One lysine of the target does two jobs in the starting complex, pairing its charge with an aspartate of the binder while lying against a binder tryptophan. The target is a PepSY domain-containing protein from Weeksellaceae, possibly a single domain of it, and the binder is a 125-residue nanobody. All structures and outcomes here come from a structure prediction model, with no experimental check.

Target sequence: MITKEQALENVKKYLEERKRNYIRIAKVDEIKLKENTKVPYPFSKYYEKEKNMYNVYYDVERGYDEIPYFVYIDAETGEVLFTMTEHGYAEDWED

Starting nanobody: DVQLVESGGGSVQAGGSLRLSCAASGKTFSIWVMGWFRQAPGKEREGVAAGYTVPGRTYYADSVKGRFTVSLDNAENTVYLQMNSLKPEDTALYYCAADDWGSYRALDYDYYDYWGQGTQVTVSS

In silico complex, binder last:
Amino acid sequence: MITKEQALENVKKYLEERKRNYIRIAKVDEIKLKENTKVPYPFSKYYEKEKNMYNVYYDVERGYDEIPYFVYIDAETGEVLFTMTEHGYAEDWED
Amino acid sequence: DVQLVESGGGSVQAGGSLRLSCAASGKTFSIWVMGWFRQAPGKEREGVAAGYTVPGRTYYADSVKGRFTVSLDNAENTVYLQMNSLKPEDTALYYCAADDWGSYRALDYDYYDYWGQGTQVTVSS
Repeated sequence: MITKEQALENVKKYLEERKRNYIRIAKVDEIKLKENTKVPYPFSKYYEKEKNMYNVYYDVERGYDEIPYFVYIDAETGEVLFTMTEHGYAEDWED
Repeated sequence: DVQLVESGGGSVQAGGSLRLSCAASGKTFSIWVMGWFRQAPGKEREGVAAGYTVPGRTYYADSVKGRFTVSLDNAENTVYLQMNSLKPEDTALYYCAADDWGSYRALDYDYYDYWGQGTQVTVSS
């Protein structure tokens, strides 16, 4: 598996490439591992495949509120898989 | 993976207060959200209050805002629900729930994987 430090760097690069701004991003000790879990995003090429995934949050501003988005990363390859938001998957609407 | 145990339910007169507790054990390091749900006889289970393990994030159903307070003790993996100014309409079986996906929909029971057995709250006139 890649390290939590590498997962965080991969997410930062992913966000930069997509020009996604954030107020705050998870620290290394806030990164969580979800083990042997089916990928839930229906339009992923990995849909329903079991993976170990890191979860890295970042906060965005919504009016006066700060809300978290949750980025999931393949813990074996370091590939960013999908982002969960309050309105579902970012891939469905954040283009 | 995660076990949840509620306590603190009981009977109280209208206007009274109760404090519910829910202790989590097992693989608790993966939990992002803990929440409280309730179900009265003949009604659907509804979200009451929830909190994220990251600071400052709590959510409440409109019917309980200003009366109920959710809090988390991350060191003890415990969520609390302080219920003040209780009404007969608050009578229900109260469930603790936990989510380790990090979904934002904190009051939607479909996003919770782990559930407690429930603790009864009865509020009499």

Numbering is sequential along each chain and follows no antibody scheme. Every swap is made in the binder and compared with the incumbent, the best design so far.

At the start, Trp32 in the binder's CDR1 loop rests on target Lys32, Asn55, Tyr57 and Phe70, while Arg57 in CDR2 forms a salt bridge with target Asp59. From CDR3, Asp100 and Trp101 both meet that lysine, target Lys34.

## Trial 1: Pro55→Ile

Pro55 in CDR2 has no consistent contact with the target. With isoleucine, predicted affinity is higher, and the variant becomes the incumbent. Ile55 lies against target Tyr57, Pro68 and Phe70, and its branched hydrocarbon probably covers ring surfaces that proline left exposed.

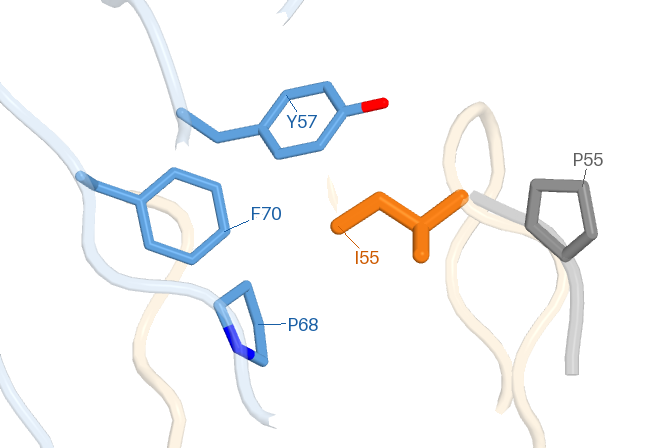
Pro55→Ile near target Tyr57, Pro68 and Phe70, with the old side chain gray, the new one orange and target residues blue. Here and below, any dashes link polar atoms that lie close in one sampled model; the text counts only contacts that most of the models share.

## Trial 2: Ser30→Asp and Tyr59→His

Ser30 in CDR1 grazes target Lys32, and Tyr59 in CDR2 grazes target Glu66 and Pro68. The pair is predicted to be tolerated, without gain, and is not kept. Asp30 only brushes target Lys32, Leu33 and Lys34, forming no salt bridge, while His59 makes no lasting contact.

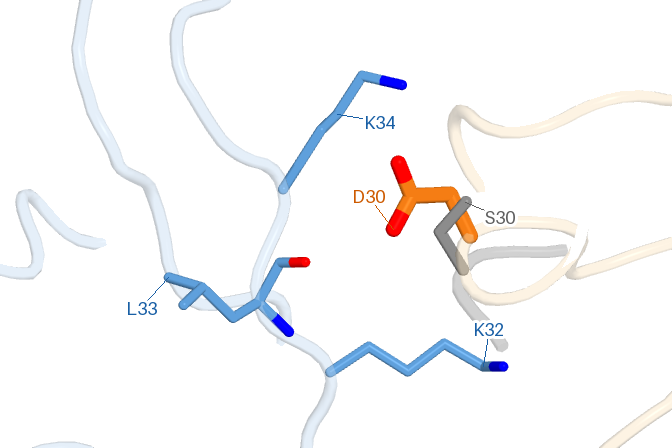
Ser30→Asp beside target Lys32, Leu33 and Lys34.

## Trial 3: Phe29→Leu

Phe29 in CDR1 makes a backbone hydrogen bond to target Lys32. The predicted effect is neutral, so phenylalanine stays. Leucine keeps the bond, which does not require an aromatic side chain.

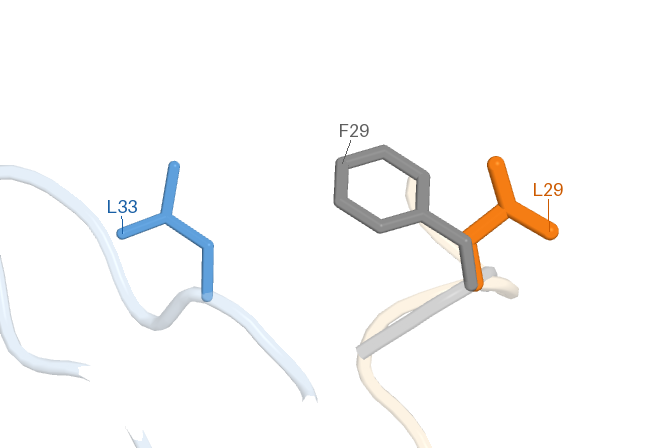
Phe29→Leu beside target Leu33.

## Trial 4: Asp100→Glu

Asp100 in CDR3 forms the salt bridge with target Lys34. The glutamate variant comes out behind in the prediction, and its position on the target is uncertain. Since the charge is unchanged, the extra methylene may misplace the carboxylate or disturb the loop.

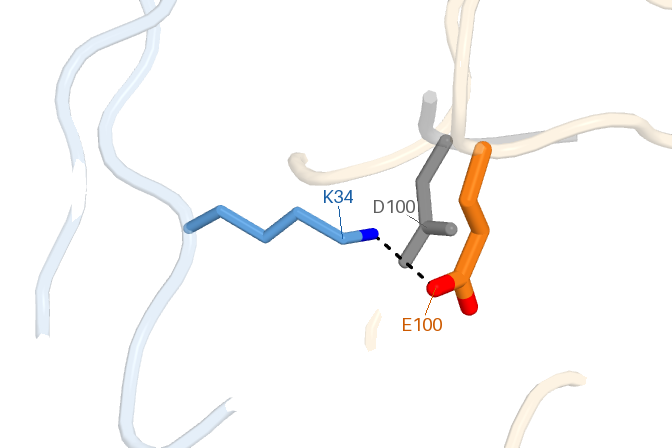
Asp100→Glu with target Lys34.

## Trial 5: Ile31→Leu and Asp100→Ala

Ile31 in CDR1 lightly touches target Lys32, and Asp100 pairs with target Lys34. Together the swaps are predicted to be damaging, and no reliable binding mode emerges. Alanine cannot form the salt bridge, a plausible cause, though Leu31 may contribute.

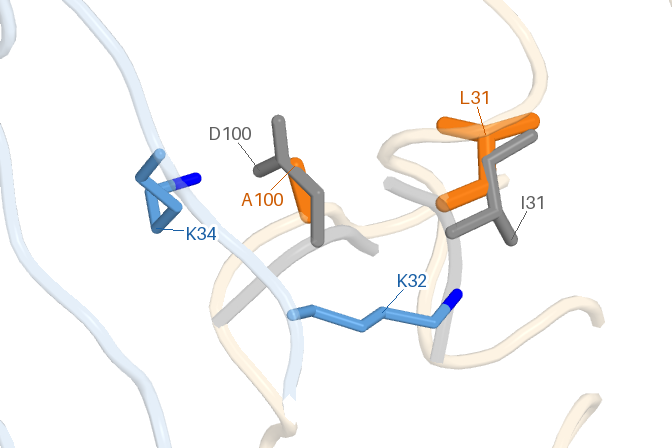
Asp100→Ala and Ile31→Leu with target Lys32 and Lys34.

## Trial 6: Gly102→Ile and Tyr104→Lys

In CDR3, Gly102 skims target Phe70 and Tyr72, while Tyr104 rests on target Glu86. Predicted affinity is far lower, with no dependable placement of the binder. Isoleucine may crowd the target's rings and lysine gives up an aromatic face, but the two effects cannot be separated.

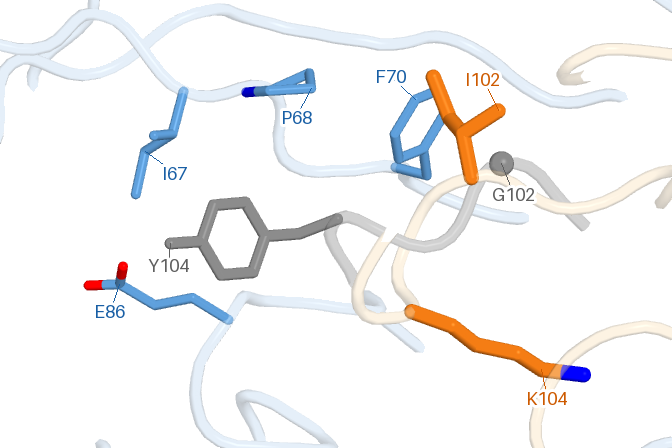
Gly102→Ile and Tyr104→Lys overlaid on the earlier design's pose, near target Ile67, Pro68, Phe70 and Glu86.

## Trial 7: Gly102→Lys

Gly102, just within reach of target Phe70 and Tyr72, now changes alone. The predicted effect is strongly negative, and the model cannot settle on a complex. There is probably too little room here for a long, charged side chain.

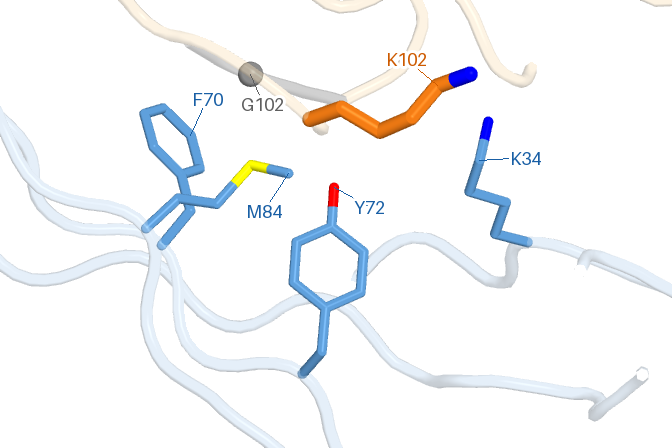
Gly102→Lys overlaid on the earlier design's pose, near target Lys34, Phe70, Tyr72 and Met84.

## Trial 8: Arg105→Tyr and Tyr111→Gly

Arg105 hydrogen-bonds to the backbone of target Glu86, whereas Tyr111, also in CDR3, makes no regular contact. The modelled interface improves, and both swaps enter the incumbent. Tyr105 only grazes Glu86 and Gly111 stays clear of the target, but binder Tyr59 gains contact with target Asp65 and binder Ile31 regains a backbone hydrogen bond to target Lys32. The loops may sit better, though neither swap can be credited alone.

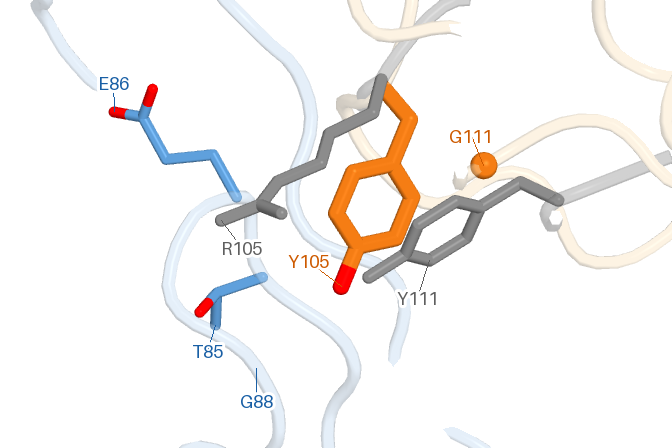
Arg105→Tyr and Tyr111→Gly, with target Thr85, Glu86 and Gly88.

## Trial 9: Trp101→Phe and Tyr105→Arg

Trp101 nestles among target Lys34, Thr37, Pro40, Met53, Tyr72, Phe82 and Met84, with a backbone hydrogen bond to Tyr72. Tyr105 brushes target Glu86. This variant falls far behind in the prediction and has no trustworthy docking position. Phenylalanine may underfill the largely nonpolar pocket, although the return of Arg105 could share the blame.

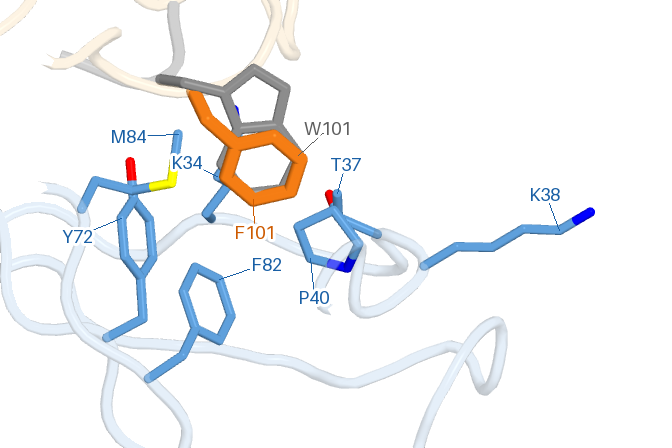
Trp101→Phe among target Lys34, Thr37, Lys38, Pro40, Tyr72, Phe82 and Met84.

## Trial 10: Gly102→Ser

Gly102 still makes only glancing contact with target Phe70 and Tyr72. Predicted affinity is about the same with serine, and the incumbent stands. Ser102 hydrogen-bonds to target Asn55 and Tyr72 and leans on Phe70, but binder Trp32 leaves Phe70 and binder Val54 leaves target Glu30. Gains and losses may cancel.

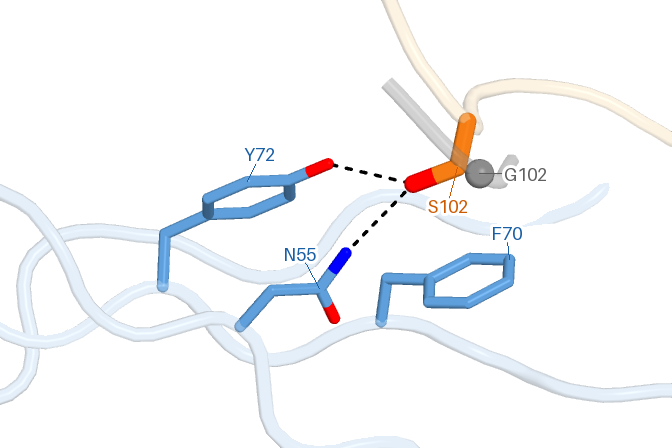
Gly102→Ser with target Asn55, Phe70 and Tyr72.

## Trial 11: Ser30→Thr

Ser30 has only a faint contact with target Lys32. Threonine is predicted to be highly advantageous and joins the incumbent. Thr30 sits against Lys32, and binder Phe29 now rests on target Lys34, although Ile31 loses its backbone bond. The added methyl group probably suits the hydrocarbon stem of the lysine and may steady CDR1.

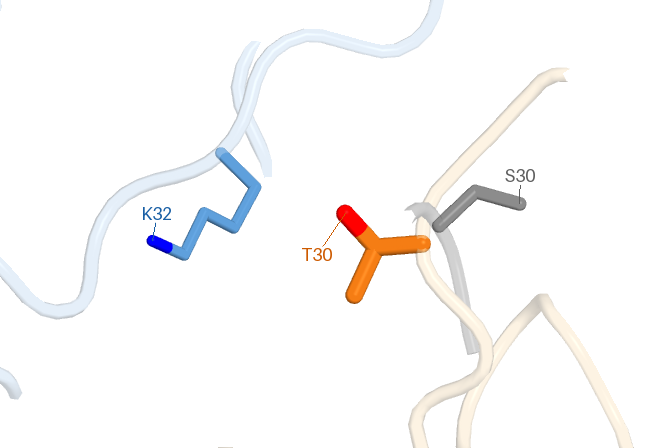
Ser30→Thr beside target Lys32.

## Trial 12: Gly102→Ser and Asp108→Ser

Gly102 now skims only target Phe70, and Asp108 in CDR3 has no stable contact. The modelled interface deteriorates sharply. Ser102 meets Phe70 and hydrogen-bonds to target Tyr72, while Ser108 stays off the target. Binder Phe29, Trp32 and Val54 lose their respective contacts with target Lys34, Phe70 and Glu30, suggesting a shift that cannot be assigned to either swap from this trial alone.

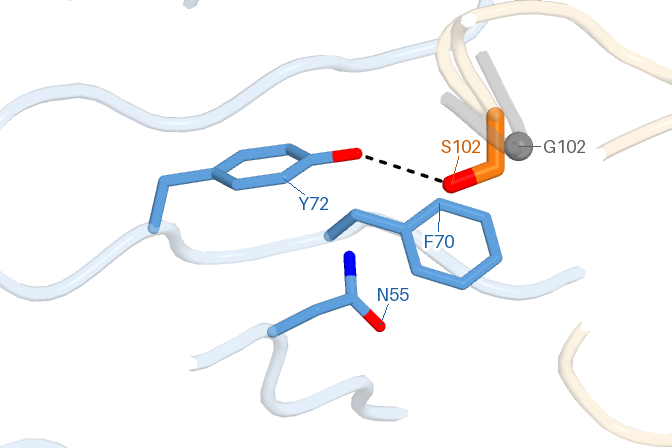
Gly102→Ser near target Asn55, Phe70 and Tyr72.

## Trial 13: Trp101→Leu and Gly102→Ser

Trp101 fills its pocket, and Gly102 sits at the edge of target Phe70. The combination is predicted to be severely damaging. Leu101 reaches target Lys34, Pro40 and Tyr72 but not Thr37, Met53, Phe82 or Met84. Ser102 touches Phe70 and bonds through its backbone to Tyr72, which apparently cannot offset the emptier pocket.

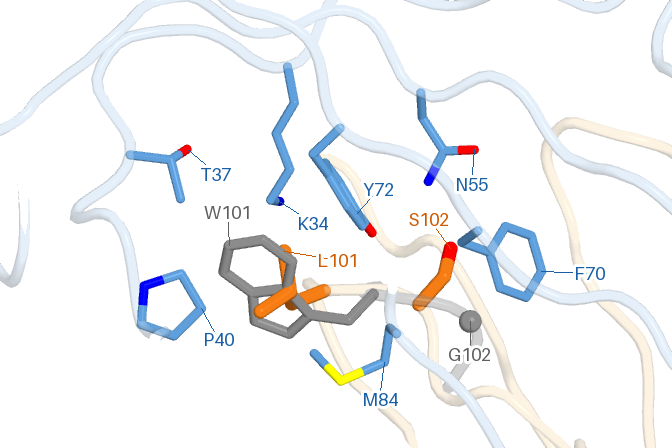
Trp101→Leu and Gly102→Ser among target Lys34, Thr37, Pro40, Asn55, Phe70, Tyr72 and Met84.

## Trial 14: Ile55→Thr and Tyr59→Phe

Ile55 covers target Tyr57 and Pro68. Binder Tyr59 by now lies on target Asp65 and Ile67 and hydrogen-bonds to the Glu66 backbone. Predicted affinity is much lower, and the binder's placement is unreliable. Threonine offers less nonpolar surface and phenylalanine lacks the hydroxyl, so either could be responsible.

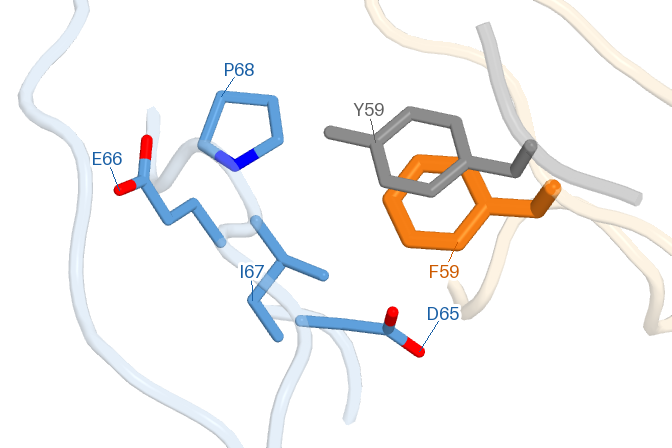
Tyr59→Phe with target Asp65, Glu66, Ile67 and Pro68.

## Trial 15: Asp100→Leu

Asp100 holds target Lys34 through both a salt bridge and a backbone hydrogen bond. Leucine comes out far behind in the prediction. The backbone bond survives, but the charge pair is gone, and binder Phe29 also leaves Lys34. Taken with the glutamate and alanine variants, this suggests a need for both negative charge and short reach.

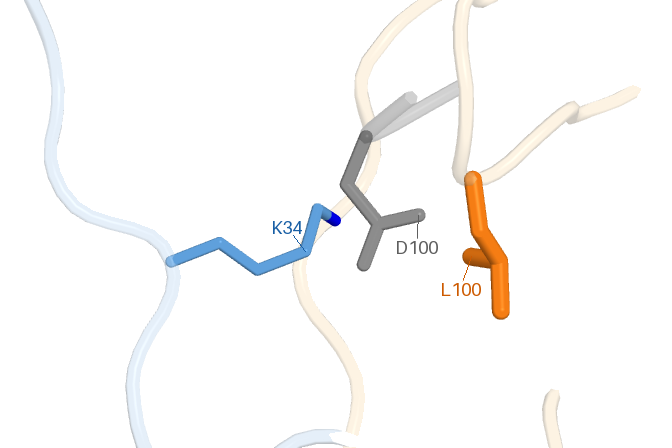
Asp100→Leu with target Lys34.

## Trial 16: Val33→Lys and Gly102→Ser

Val33 in CDR1 has no persistent target contact, and Gly102 grazes target Phe70. The predicted effect is negative. Lys33 finds no partner, while Ser102 again touches Phe70 and bonds to target Tyr72. Phe29, Trp32 and Val54 lose the same contacts as in trial 12, hinting at the shared serine without clearing the lysine.

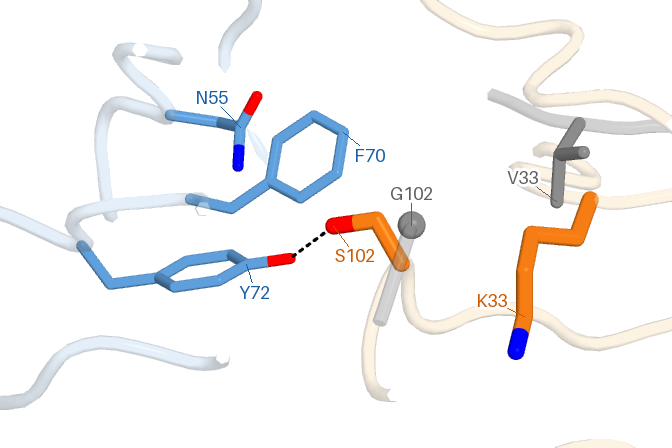
Gly102→Ser and Val33→Lys, with target Asn55, Phe70 and Tyr72.

## Trial 17: Trp101→Leu

Trp101, spanning the target pocket from Lys34 to Met84, is now replaced alone. The modelled interface deteriorates greatly. Leu101 retains target Thr37, Pro40 and Tyr72, including the backbone bond, but loses Lys34, Met53, Phe82 and Met84. As with phenylalanine, a smaller hydrophobic group seems unable to replace the broad indole.

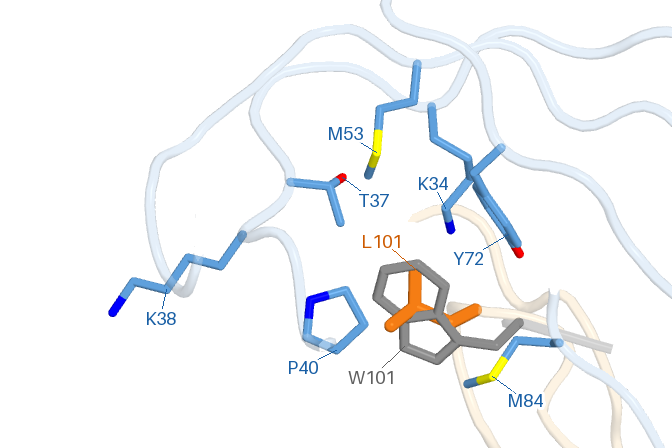
Trp101→Leu among target Lys34, Thr37, Lys38, Pro40, Met53, Tyr72 and Met84.

## Trial 18: Gly102→Ser

Gly102, lightly touching target Phe70, changes alone again, this time with Thr30 present. Predicted affinity is lower. Ser102 bonds to target Asn55 and Tyr72 and contacts Phe70, yet binder Trp32 and Val54 give way as in trial 10. Binder Phe29 also loses the Lys34 contact that arrived with Thr30, which may explain why a once neutral swap now carries a cost.

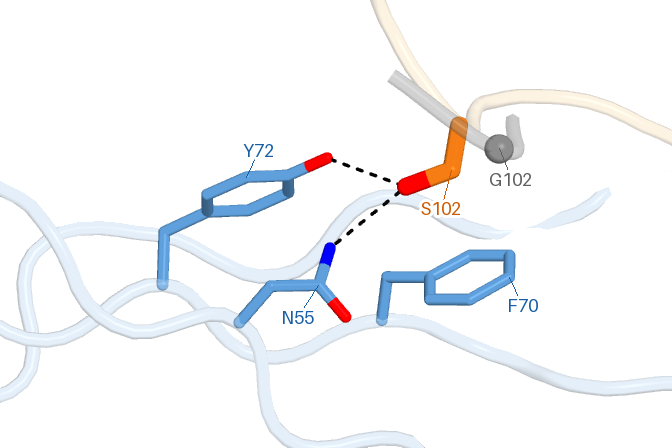
Gly102→Ser beside target Asn55, Phe70 and Tyr72.

## Trial 19: Ile55→Gly

Ile55 rests on target Tyr57 and Pro68. Removing its side chain is predicted to be very damaging. Gly55 merely brushes target Glu30 and Tyr57, and although binder Trp32 and Val54 move onto Tyr57, binder Tyr105 loses contact with target Arg62. In line with the proline and threonine variants, this patch appears to need a sizeable nonpolar group.

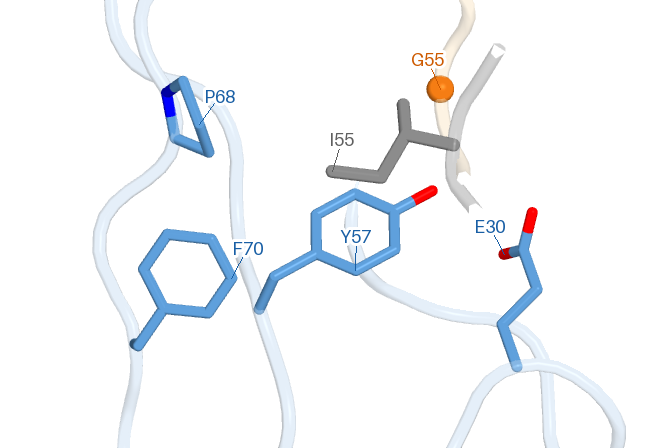
Ile55→Gly with target Glu30, Tyr57, Pro68 and Phe70.

## The resulting design

The best design is the trial 11 incumbent, carrying Ser30→Thr, Pro55→Ile, Arg105→Tyr and Tyr111→Gly. It comes out far ahead of the start in the prediction, and its interface is modelled with confidence.

Final nanobody: DVQLVESGGGSVQAGGSLRLSCAASGKTFTIWVMGWFRQAPGKEREGVAAGYTVIGRTYYADSVKGRFTVSLDNAENTVYLQMNSLKPEDTALYYCAADDWGSYYALDYDGYDYWGQGTQVTVSS

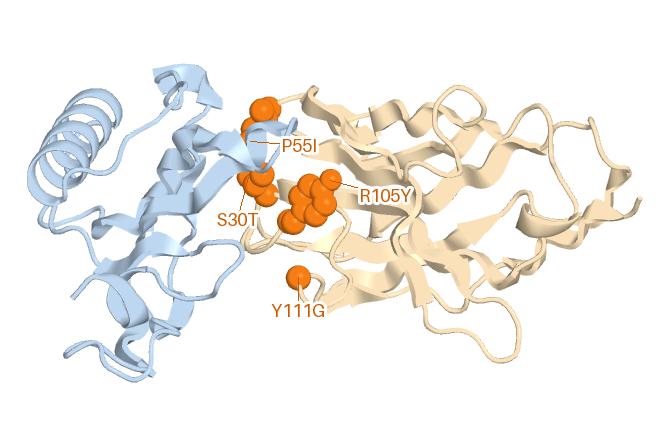
The whole final complex, with the target pale blue, the binder pale orange and side chains that differ from the start as orange spheres.

## What the predictions favor

The predictions favor tryptophan at binder position 101, filling the pocket around target Pro40, Met53, Tyr72, Phe82 and Met84, and aspartate at 100, pairing with target Lys34. Isoleucine is preferred at 55, over target Tyr57 and Pro68, and threonine at 30, against target Lys32. Glycine fares best at 102, beside target Phe70.

Other binder contacts are less well tested. Trp32 and Tyr52 lie on target Phe70, Arg57 pairs with target Asp59, and Tyr104 rests on target Glu86 and Gly88. In the final model, Tyr59 and Tyr105 both engage target Asp65 and Ile67.

The predictions argue against shrinking the side chains at 55 or 101, lengthening or neutralizing the acid at 100, and adding bulk at 102, where even serine's new hydrogen bonds come with lost contacts in the other loops.